Mutations in a minibinder against a bacterial PadR family transcriptional regulator

Target, a PadR family transcriptional regulator: MAILSSDVLRGHVEAIILNSLSDGKKYGYEIRGFIESKSKGLYKPNEQSVYSALHRMEGCGYIKGNWGDERMGATRKYYEMTEEGKAMLENKRTEWEAAKMVIDALLSRD

Starting binder, 90 residues: QSRKEMIEKLVDIGYKFLYIENLKREDLDEFFRDTGLYAPKELADRFLKKVKASKGLSKEEKKKVLYELFEEVYDHMDKLLEEDLEEENQ

Here is the predicted structure of the unmutated complex.
Amino acid sequence: MAILSSDVLRGHVEAIILNSLSDGKKYGYEIRGFIESKSKGLYKPNEQSVYSALHRMEGCGYIKGNWGDERMGATRKYYEMTEEGKAMLENKRTEWEAAKMVIDALLSRD
Amino acid sequence: QSRKEMIEKLVDIGYKFLYIENLKREDLDEFFRDTGLYAPKELADRFLKKVKASKGLSKEEKKKVLYELFEEVYDHMDKLLEEDLEEENQ
């Protein structure tokens, strides 16, 4: 039983992933760990959702993937935001703030 | 970086990490996560079977097997992911 239905966050997975990259590059497993930790376990996106979003955002130019540590033979792919990705994240943050205000008003008992 | 260059890199990495003794599905799943790939169960099972079946081939033949398999994964990431997303979002 989940407090949040799967549809509540569906349109926000990309912005959430971009936000996880705000403080620097991350490997895919670190992105997933960040999301689970920051949401205090309330949101645990499945691998398909995360990696499909990463693939799409890389194709759209919102993130860039690179191969990681030379010690590991460059076997791990990490991601970082592009300037386009930063702009998209900022737009999503602004939209969300407006959506919160609207939804709060419409769900208010007053 | 072109798709061909990315797949050639994956082939080099895959040859080192997937042609190992006692390759298990867990090892393949970890490889996919580490390299930014996703495959649904059917494709991953077939991938594993083809790698195991090619264990006795030459190095060059093994690399050709991997190249074709990674092409299948790339082809399906757009299509299979779209299909899975549509099912999940209905």

The site combines a helical stretch of the target, from Glu47 to Glu58, with the strands and loop that carry Trp67, Thr75, Arg76 and Lys77. In the starting design, binder helix 1 lies against Trp67 and Thr75, helix 4 faces Ser52 and His55, and helix 2 reaches both regions. All structures and binding outcomes here are computed estimates, and none has been tested by experiment.

The first candidate has aspartate in place of binder Lys9, a helix 1 residue that rests against target Trp67. Predicted binding is essentially unchanged, and the starting design remains the incumbent, the best design so far. Aspartate also lies against Trp67, which suggests that charge matters little to this contact.

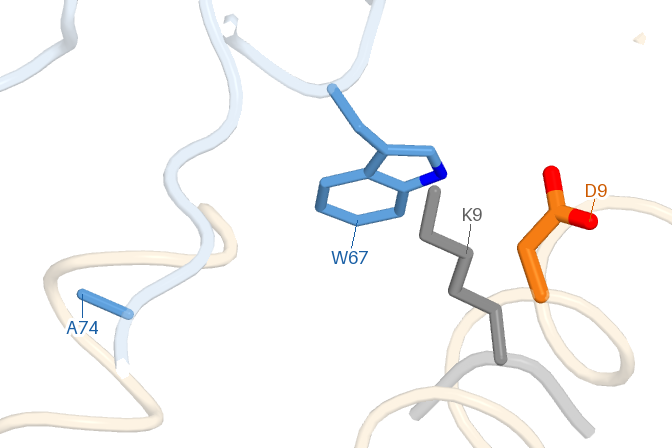
Aspartate (orange) in place of binder Lys9 (gray), with target Trp67 and Ala74 (blue). Dashes in these pictures mark polar contacts in a single prediction; the text counts only contacts that most of the models share.

The next candidate combines glycine in place of binder Ala39, a loop residue without lasting target contact, with alanine in place of Leu81, which meets target Ser52 from helix 4. It ranks better and becomes the incumbent. Ala81 sits against target Arg56, binder Met6 reaches target Trp67, and target Ser52 gains packing from binder Tyr38 and a hydrogen bond from binder Asp84. A smaller side chain may let helix 4 settle, although this comparison cannot separate the mutations.

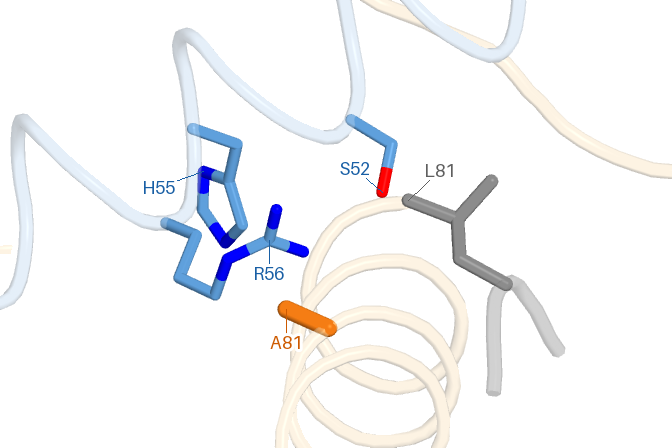
Alanine in place of binder Leu81, the old binder overlaid on the new pose, with target Ser52, His55 and Arg56.

Glutamate in place of binder Asp78 lengthens a helix 4 side chain that hydrogen-bonds to target His55. Predicted binding is far weaker. Glutamate touches the histidine without that bond, and since the charge is the same, the likely cause is a misplaced carboxylate.

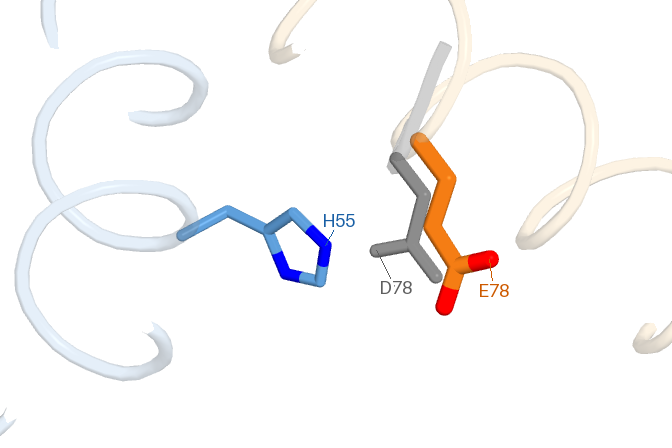
Glutamate in place of binder Asp78, with target His55.

Also on helix 4, tyrosine in place of Met77, which touches target His55, is paired with glutamate in place of Asp84, which hydrogen-bonds to target Ser52 and forms a salt bridge with target Arg56. The candidate ranks worse. The His55 contact and salt bridge persist, but Ser52 loses the hydrogen bond and its contact with binder Tyr38, while binder Leu85 leaves Arg56. Either larger side chain could be displacing the helix.

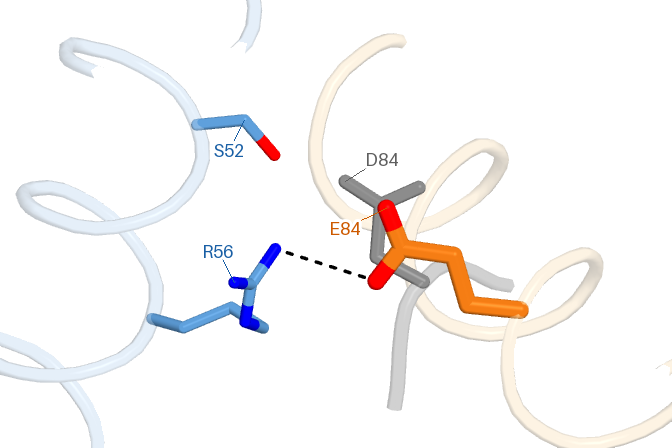
Glutamate in place of binder Asp84, with target Ser52 and Arg56.

Glutamate in place of binder Phe17, which touches target Ala74 from helix 1, comes with valine in place of Ile20, a loop residue with no stable target contact. Predicted binding is stronger, and both are carried forward. Glu17 keeps the Ala74 contact and hydrogen-bonds to the backbone and side chain of target Thr75, while binder Met6 and Ala81 lose their packing. A polar partner plausibly suits this target loop, though a contribution from valine cannot be excluded.

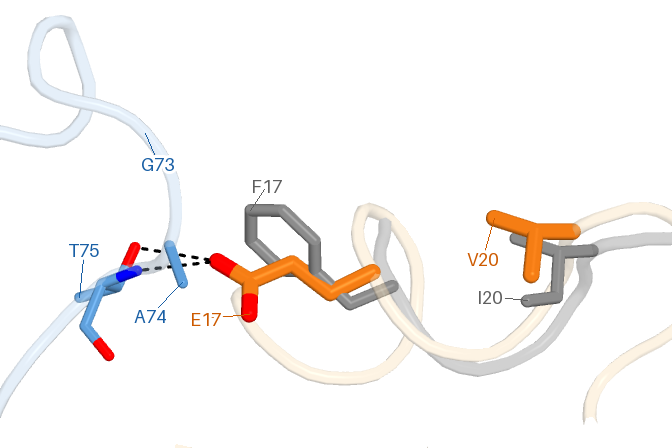
Glutamate in place of binder Phe17 and valine in place of Ile20, with target Gly73, Ala74 and Thr75.

Another helix 1 candidate has histidine in place of Met6, which grazes target Glu58 and Lys77, and isoleucine in place of Leu10, which lies against target Trp67. It ranks worse. Both positions keep their contacts, but binder Lys16 loses a salt bridge to target Glu70. Isoleucine branches close to the backbone and may shift the helix, though histidine could also be responsible.

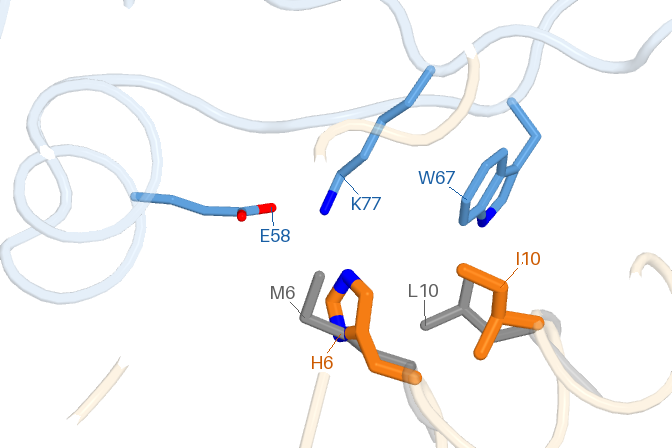
Histidine in place of binder Met6 and isoleucine in place of Leu10, with target Glu58, Trp67 and Lys77.

Glycine in place of binder Asp84 removes a side chain that touches target Arg56 and pairs with its charge. The ranking hardly moves, so the incumbent stays. Glycine makes no lasting target contact, and binder Met6 regains target Trp67. The salt bridge seems to add little, as is common for charge pairs exposed to water.

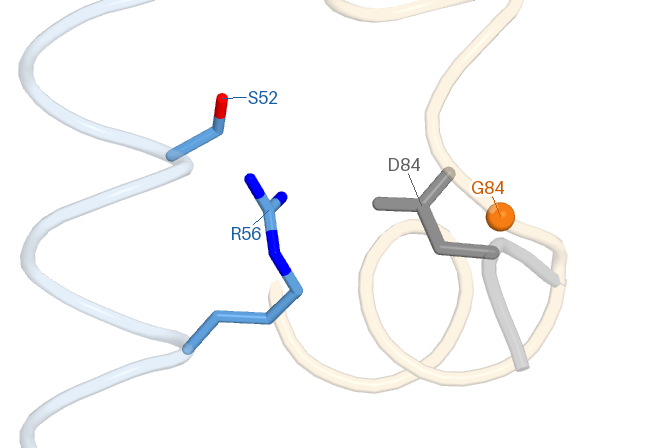
Glycine in place of binder Asp84, with target Ser52 and Arg56.

Glutamate goes in place of binder Ile13, which contacts both Trp67 and Thr75 of the target from helix 1. This candidate ranks far worse. Glu13 retains only Thr75, binder Lys16 loses its salt bridge to target Glu70, and binder Glu17 loses its bond to the Thr75 backbone. A charge in this nonpolar contact probably unsettles the neighboring interactions.

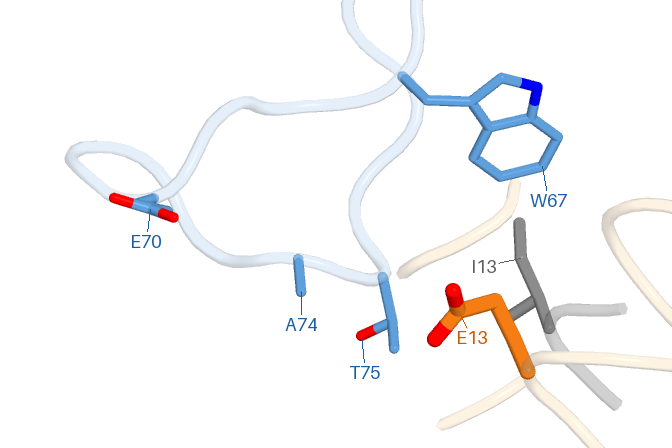
Glutamate in place of binder Ile13, with target Trp67, Glu70, Ala74 and Thr75.

Phenylalanine in place of binder Arg33 is tested with threonine in place of Asp78, the hydrogen-bond partner of target His55. From helix 2, Arg33 touches target Glu47 and Tyr51, with a salt bridge to the first and a backbone hydrogen bond to the second. Predicted binding is about the same, and neither mutation is kept. Phe33 preserves all but the salt bridge, and Thr78 still bonds to His55, suggesting that a short polar residue can serve there without a charge. Elsewhere gains and losses may cancel: binder Met77 reaches target Tyr51, for example, while binder Asp84 loses its salt bridge.

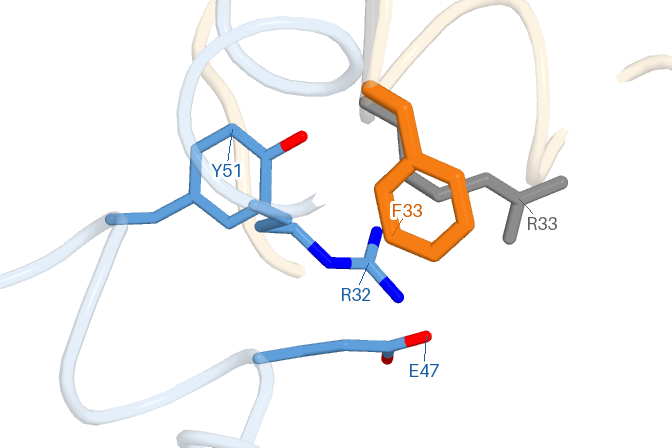
Phenylalanine in place of binder Arg33, with target Arg32, Glu47 and Tyr51.

Alanine in place of binder Gly39 restores the starting residue at a loop position without stable target contact. The candidate ranks better and is the new incumbent. Alanine does not engage the target either, but binder Tyr38 moves from target Tyr51 and Ser52 to Glu47, and binder Met77 gains Tyr51. Alanine may help by stiffening the loop. The result also points to Ala81 as the useful half of the earlier pair.

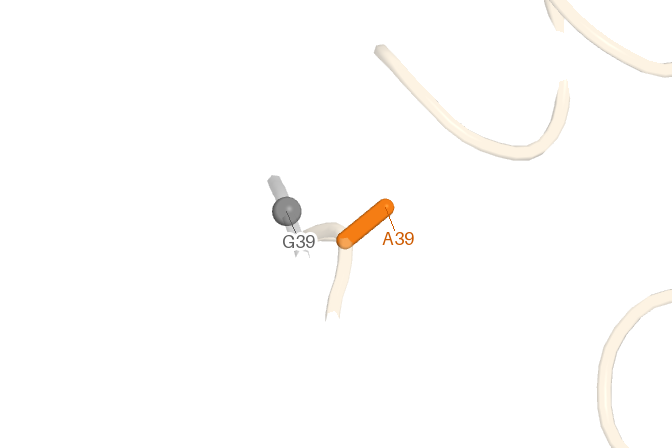
Alanine in place of binder Gly39, with no target residue near enough to show.

Phenylalanine in place of binder Lys9, which touches target Trp67, accompanies tryptophan in place of Glu88, a helix 4 residue near the like charge of target Glu14. Predicted binding weakens. Phe9 keeps the Trp67 contact, while Trp88 only brushes target Arg10 and Gly11. One or both rings may add exposed nonpolar surface with little packing in return.

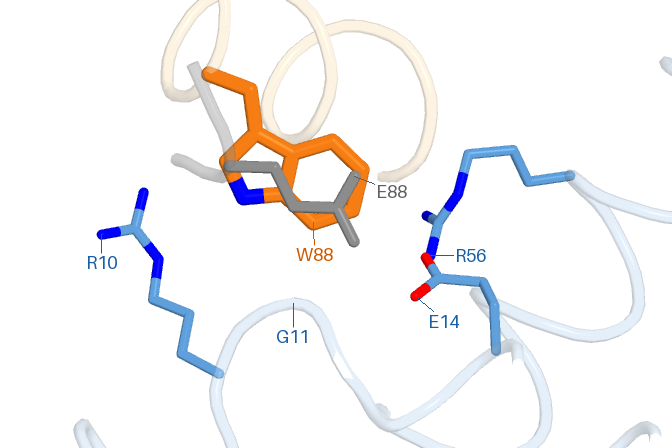
Tryptophan in place of binder Glu88, with target Arg10, Gly11, Glu14 and Arg56.

Leucine in place of binder Ala81, which now rests on target Arg56, returns that position to its starting residue. The result ranks worse. Leucine also touches Arg56, so the contacts do not explain the difference, but this single mutation supports a preference for a small side chain.

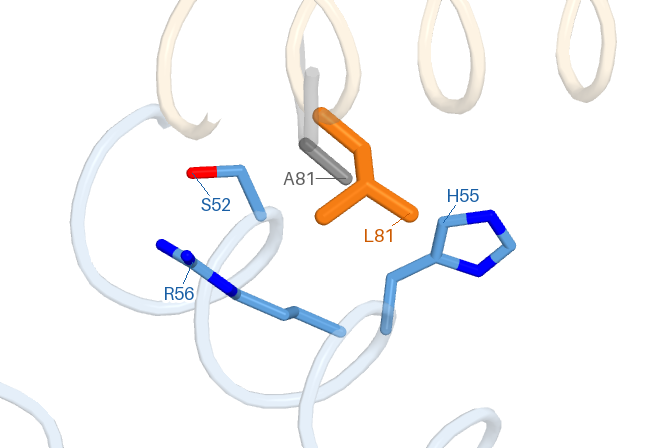
Leucine in place of binder Ala81, with target Ser52, His55 and Arg56.

Phenylalanine in place of binder Glu88 removes the negative charge beside target Glu14. Predicted binding is weaker than the incumbent's. The ring only skims target Glu14 and Lys92, although binder Tyr38 gains a hydrogen bond to target Gln48 and binder Asp84 packs against target Arg56. The target apparently offers no pocket for an aromatic group here.

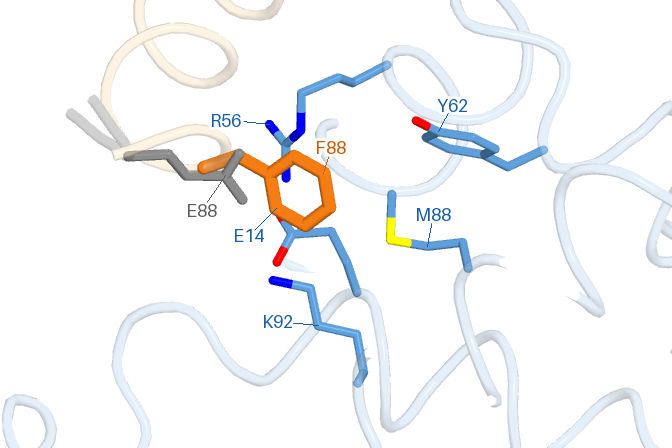
Phenylalanine in place of binder Glu88, the old binder overlaid on the new pose, with target Glu14, Arg56, Tyr62, Met88 and Lys92.

Leucine in place of binder Lys9 and valine in place of Ile13 alter two residues that touch target Trp67, with Ile13 also meeting target Thr75. The pair ranks far worse. Leu9 scarcely reaches Trp67, Val13 holds only Thr75, and binder Met6 picks up target Glu58. Uncovering the tryptophan is the likely cost, consistent with glutamate at position 13, though neither mutation is isolated.

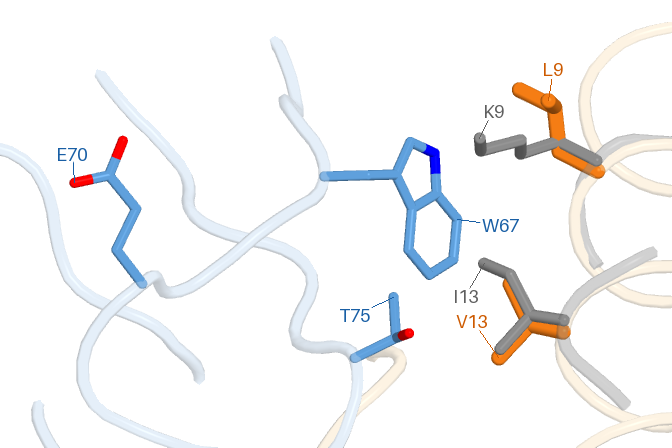
Valine in place of binder Ile13 and leucine in place of Lys9, with target Trp67, Glu70 and Thr75.

Aspartate in place of binder Glu88 shortens the acidic side chain near target Glu14. The candidate ranks level with the incumbent, which is retained. Aspartate has no persistent target contact, so the repulsion it avoids is probably minor.

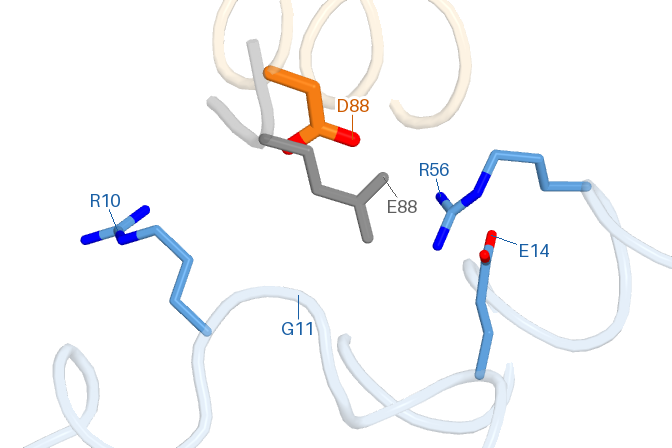
Aspartate in place of binder Glu88, with target Arg10, Gly11, Glu14 and Arg56.

Arginine in place of binder Lys9, against target Trp67, is combined with serine in place of Glu17, which hydrogen-bonds to target Thr75. Weaker predicted binding follows. Arg9 maintains the Trp67 contact, whereas Ser17 loses hold of the target. Serine is probably too short to reach Thr75, although arginine may share in the loss.

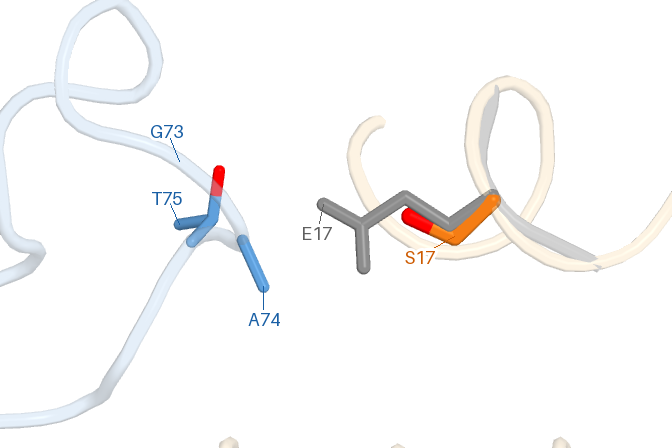
Serine in place of binder Glu17, with target Gly73, Ala74 and Thr75.

Aspartate in place of binder Thr35 changes a helix 2 residue that lies against target Trp67. Predicted binding is much weaker. A hydrogen bond to Trp67 replaces the packing and, among other shifts, binder Glu17 loses a bond to target Thr75 and binder Tyr38 leaves target Glu47. The new bond presumably cannot repay the cost of taking a carboxylate out of water.

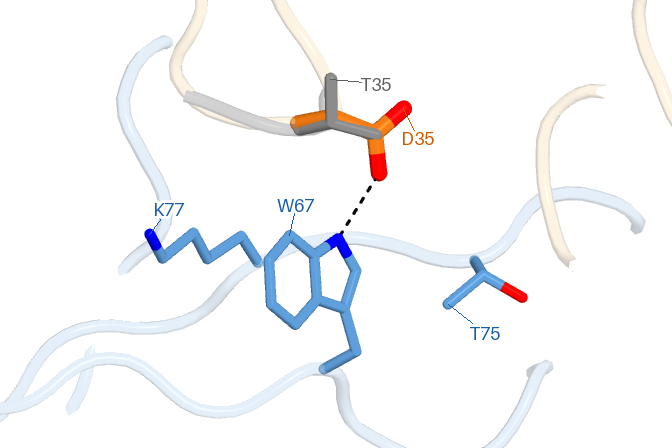
Aspartate in place of binder Thr35, with target Trp67, Thr75 and Lys77.

With isoleucine in place of binder Asp78, the hydrogen-bond partner of target His55 becomes nonpolar. The candidate ranks far worse. Isoleucine touches His55 but cannot bond to it, and binder Arg33 comes near the like charge of target Arg32. Together with the glutamate and threonine variants, this suggests that the hydrogen bond is what matters at position 78.

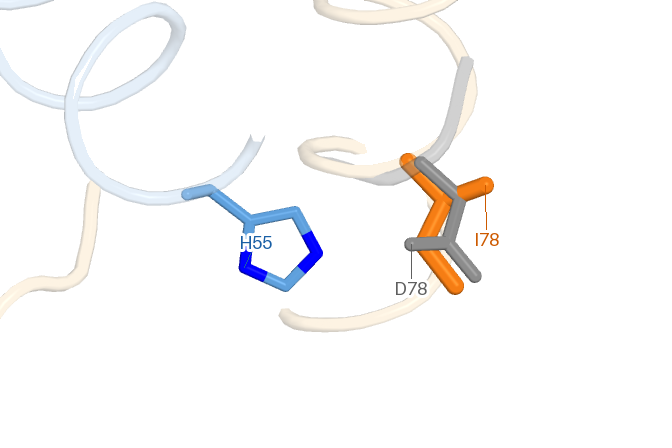
Isoleucine in place of binder Asp78, with target His55.

Glutamate is put in place of binder Leu80, which rests on target Gln48 and Ser52 from helix 4. It ranks worse. Glu80 exchanges that packing for a hydrogen bond to Gln48, binder Tyr38 shifts from target Glu47 back to Tyr51 and Ser52, and binder Met77 loses Tyr51. Nonpolar packing seems to suit this patch despite its polar residues.

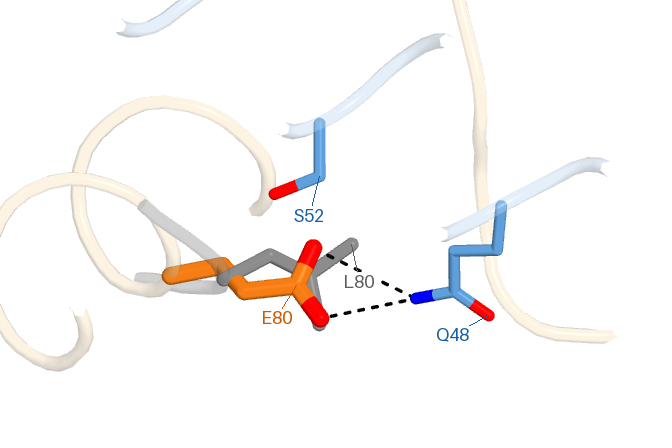
Glutamate in place of binder Leu80, with target Gln48 and Ser52.

The best design overall has glutamate in place of Phe17, valine in place of Ile20 and alanine in place of Leu81, with position 39 back at alanine. It ranks far better than the start, and its interface is predicted with confidence.

Final binder: QSRKEMIEKLVDIGYKELYVENLKREDLDEFFRDTGLYAPKELADRFLKKVKASKGLSKEEKKKVLYELFEEVYDHMDKLAEEDLEEENQ

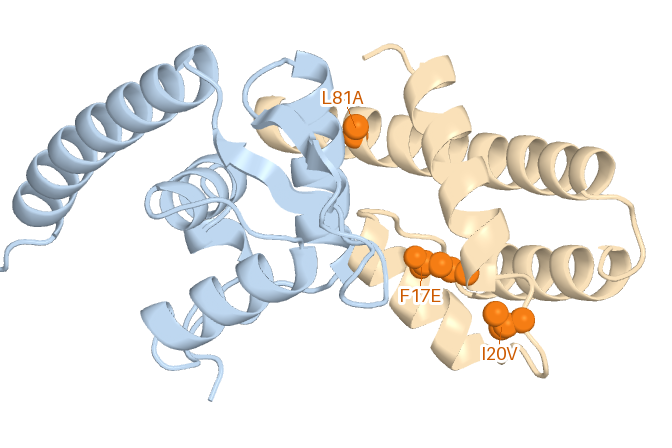
The final complex, with the target in pale blue, the binder in pale orange and side chains that differ from the start as orange spheres.

The predictions favor a binder that covers target Trp67 with uncharged side chains at positions 10, 13 and 35, here leucine, isoleucine and threonine, and that offers target His55 a short hydrogen-bonding residue at 78. They also favor glutamate at 17 to reach target Thr75, leucine at 80 against target Gln48 and Ser52, a small residue at 81, and alanine over glycine at 39. Binder Asp34 pairs with target Arg76 and bonds backbone to backbone with target Lys77, but its importance is untested.

Binder positions 9 and 84, and probably 33, tolerate losing their original charge. The changes that the predictions disfavor are acidic residues at 13, 35 or 80, thinner packing over target Trp67, a longer or nonpolar side chain at 78, bulk at 81 and aromatic rings at 88.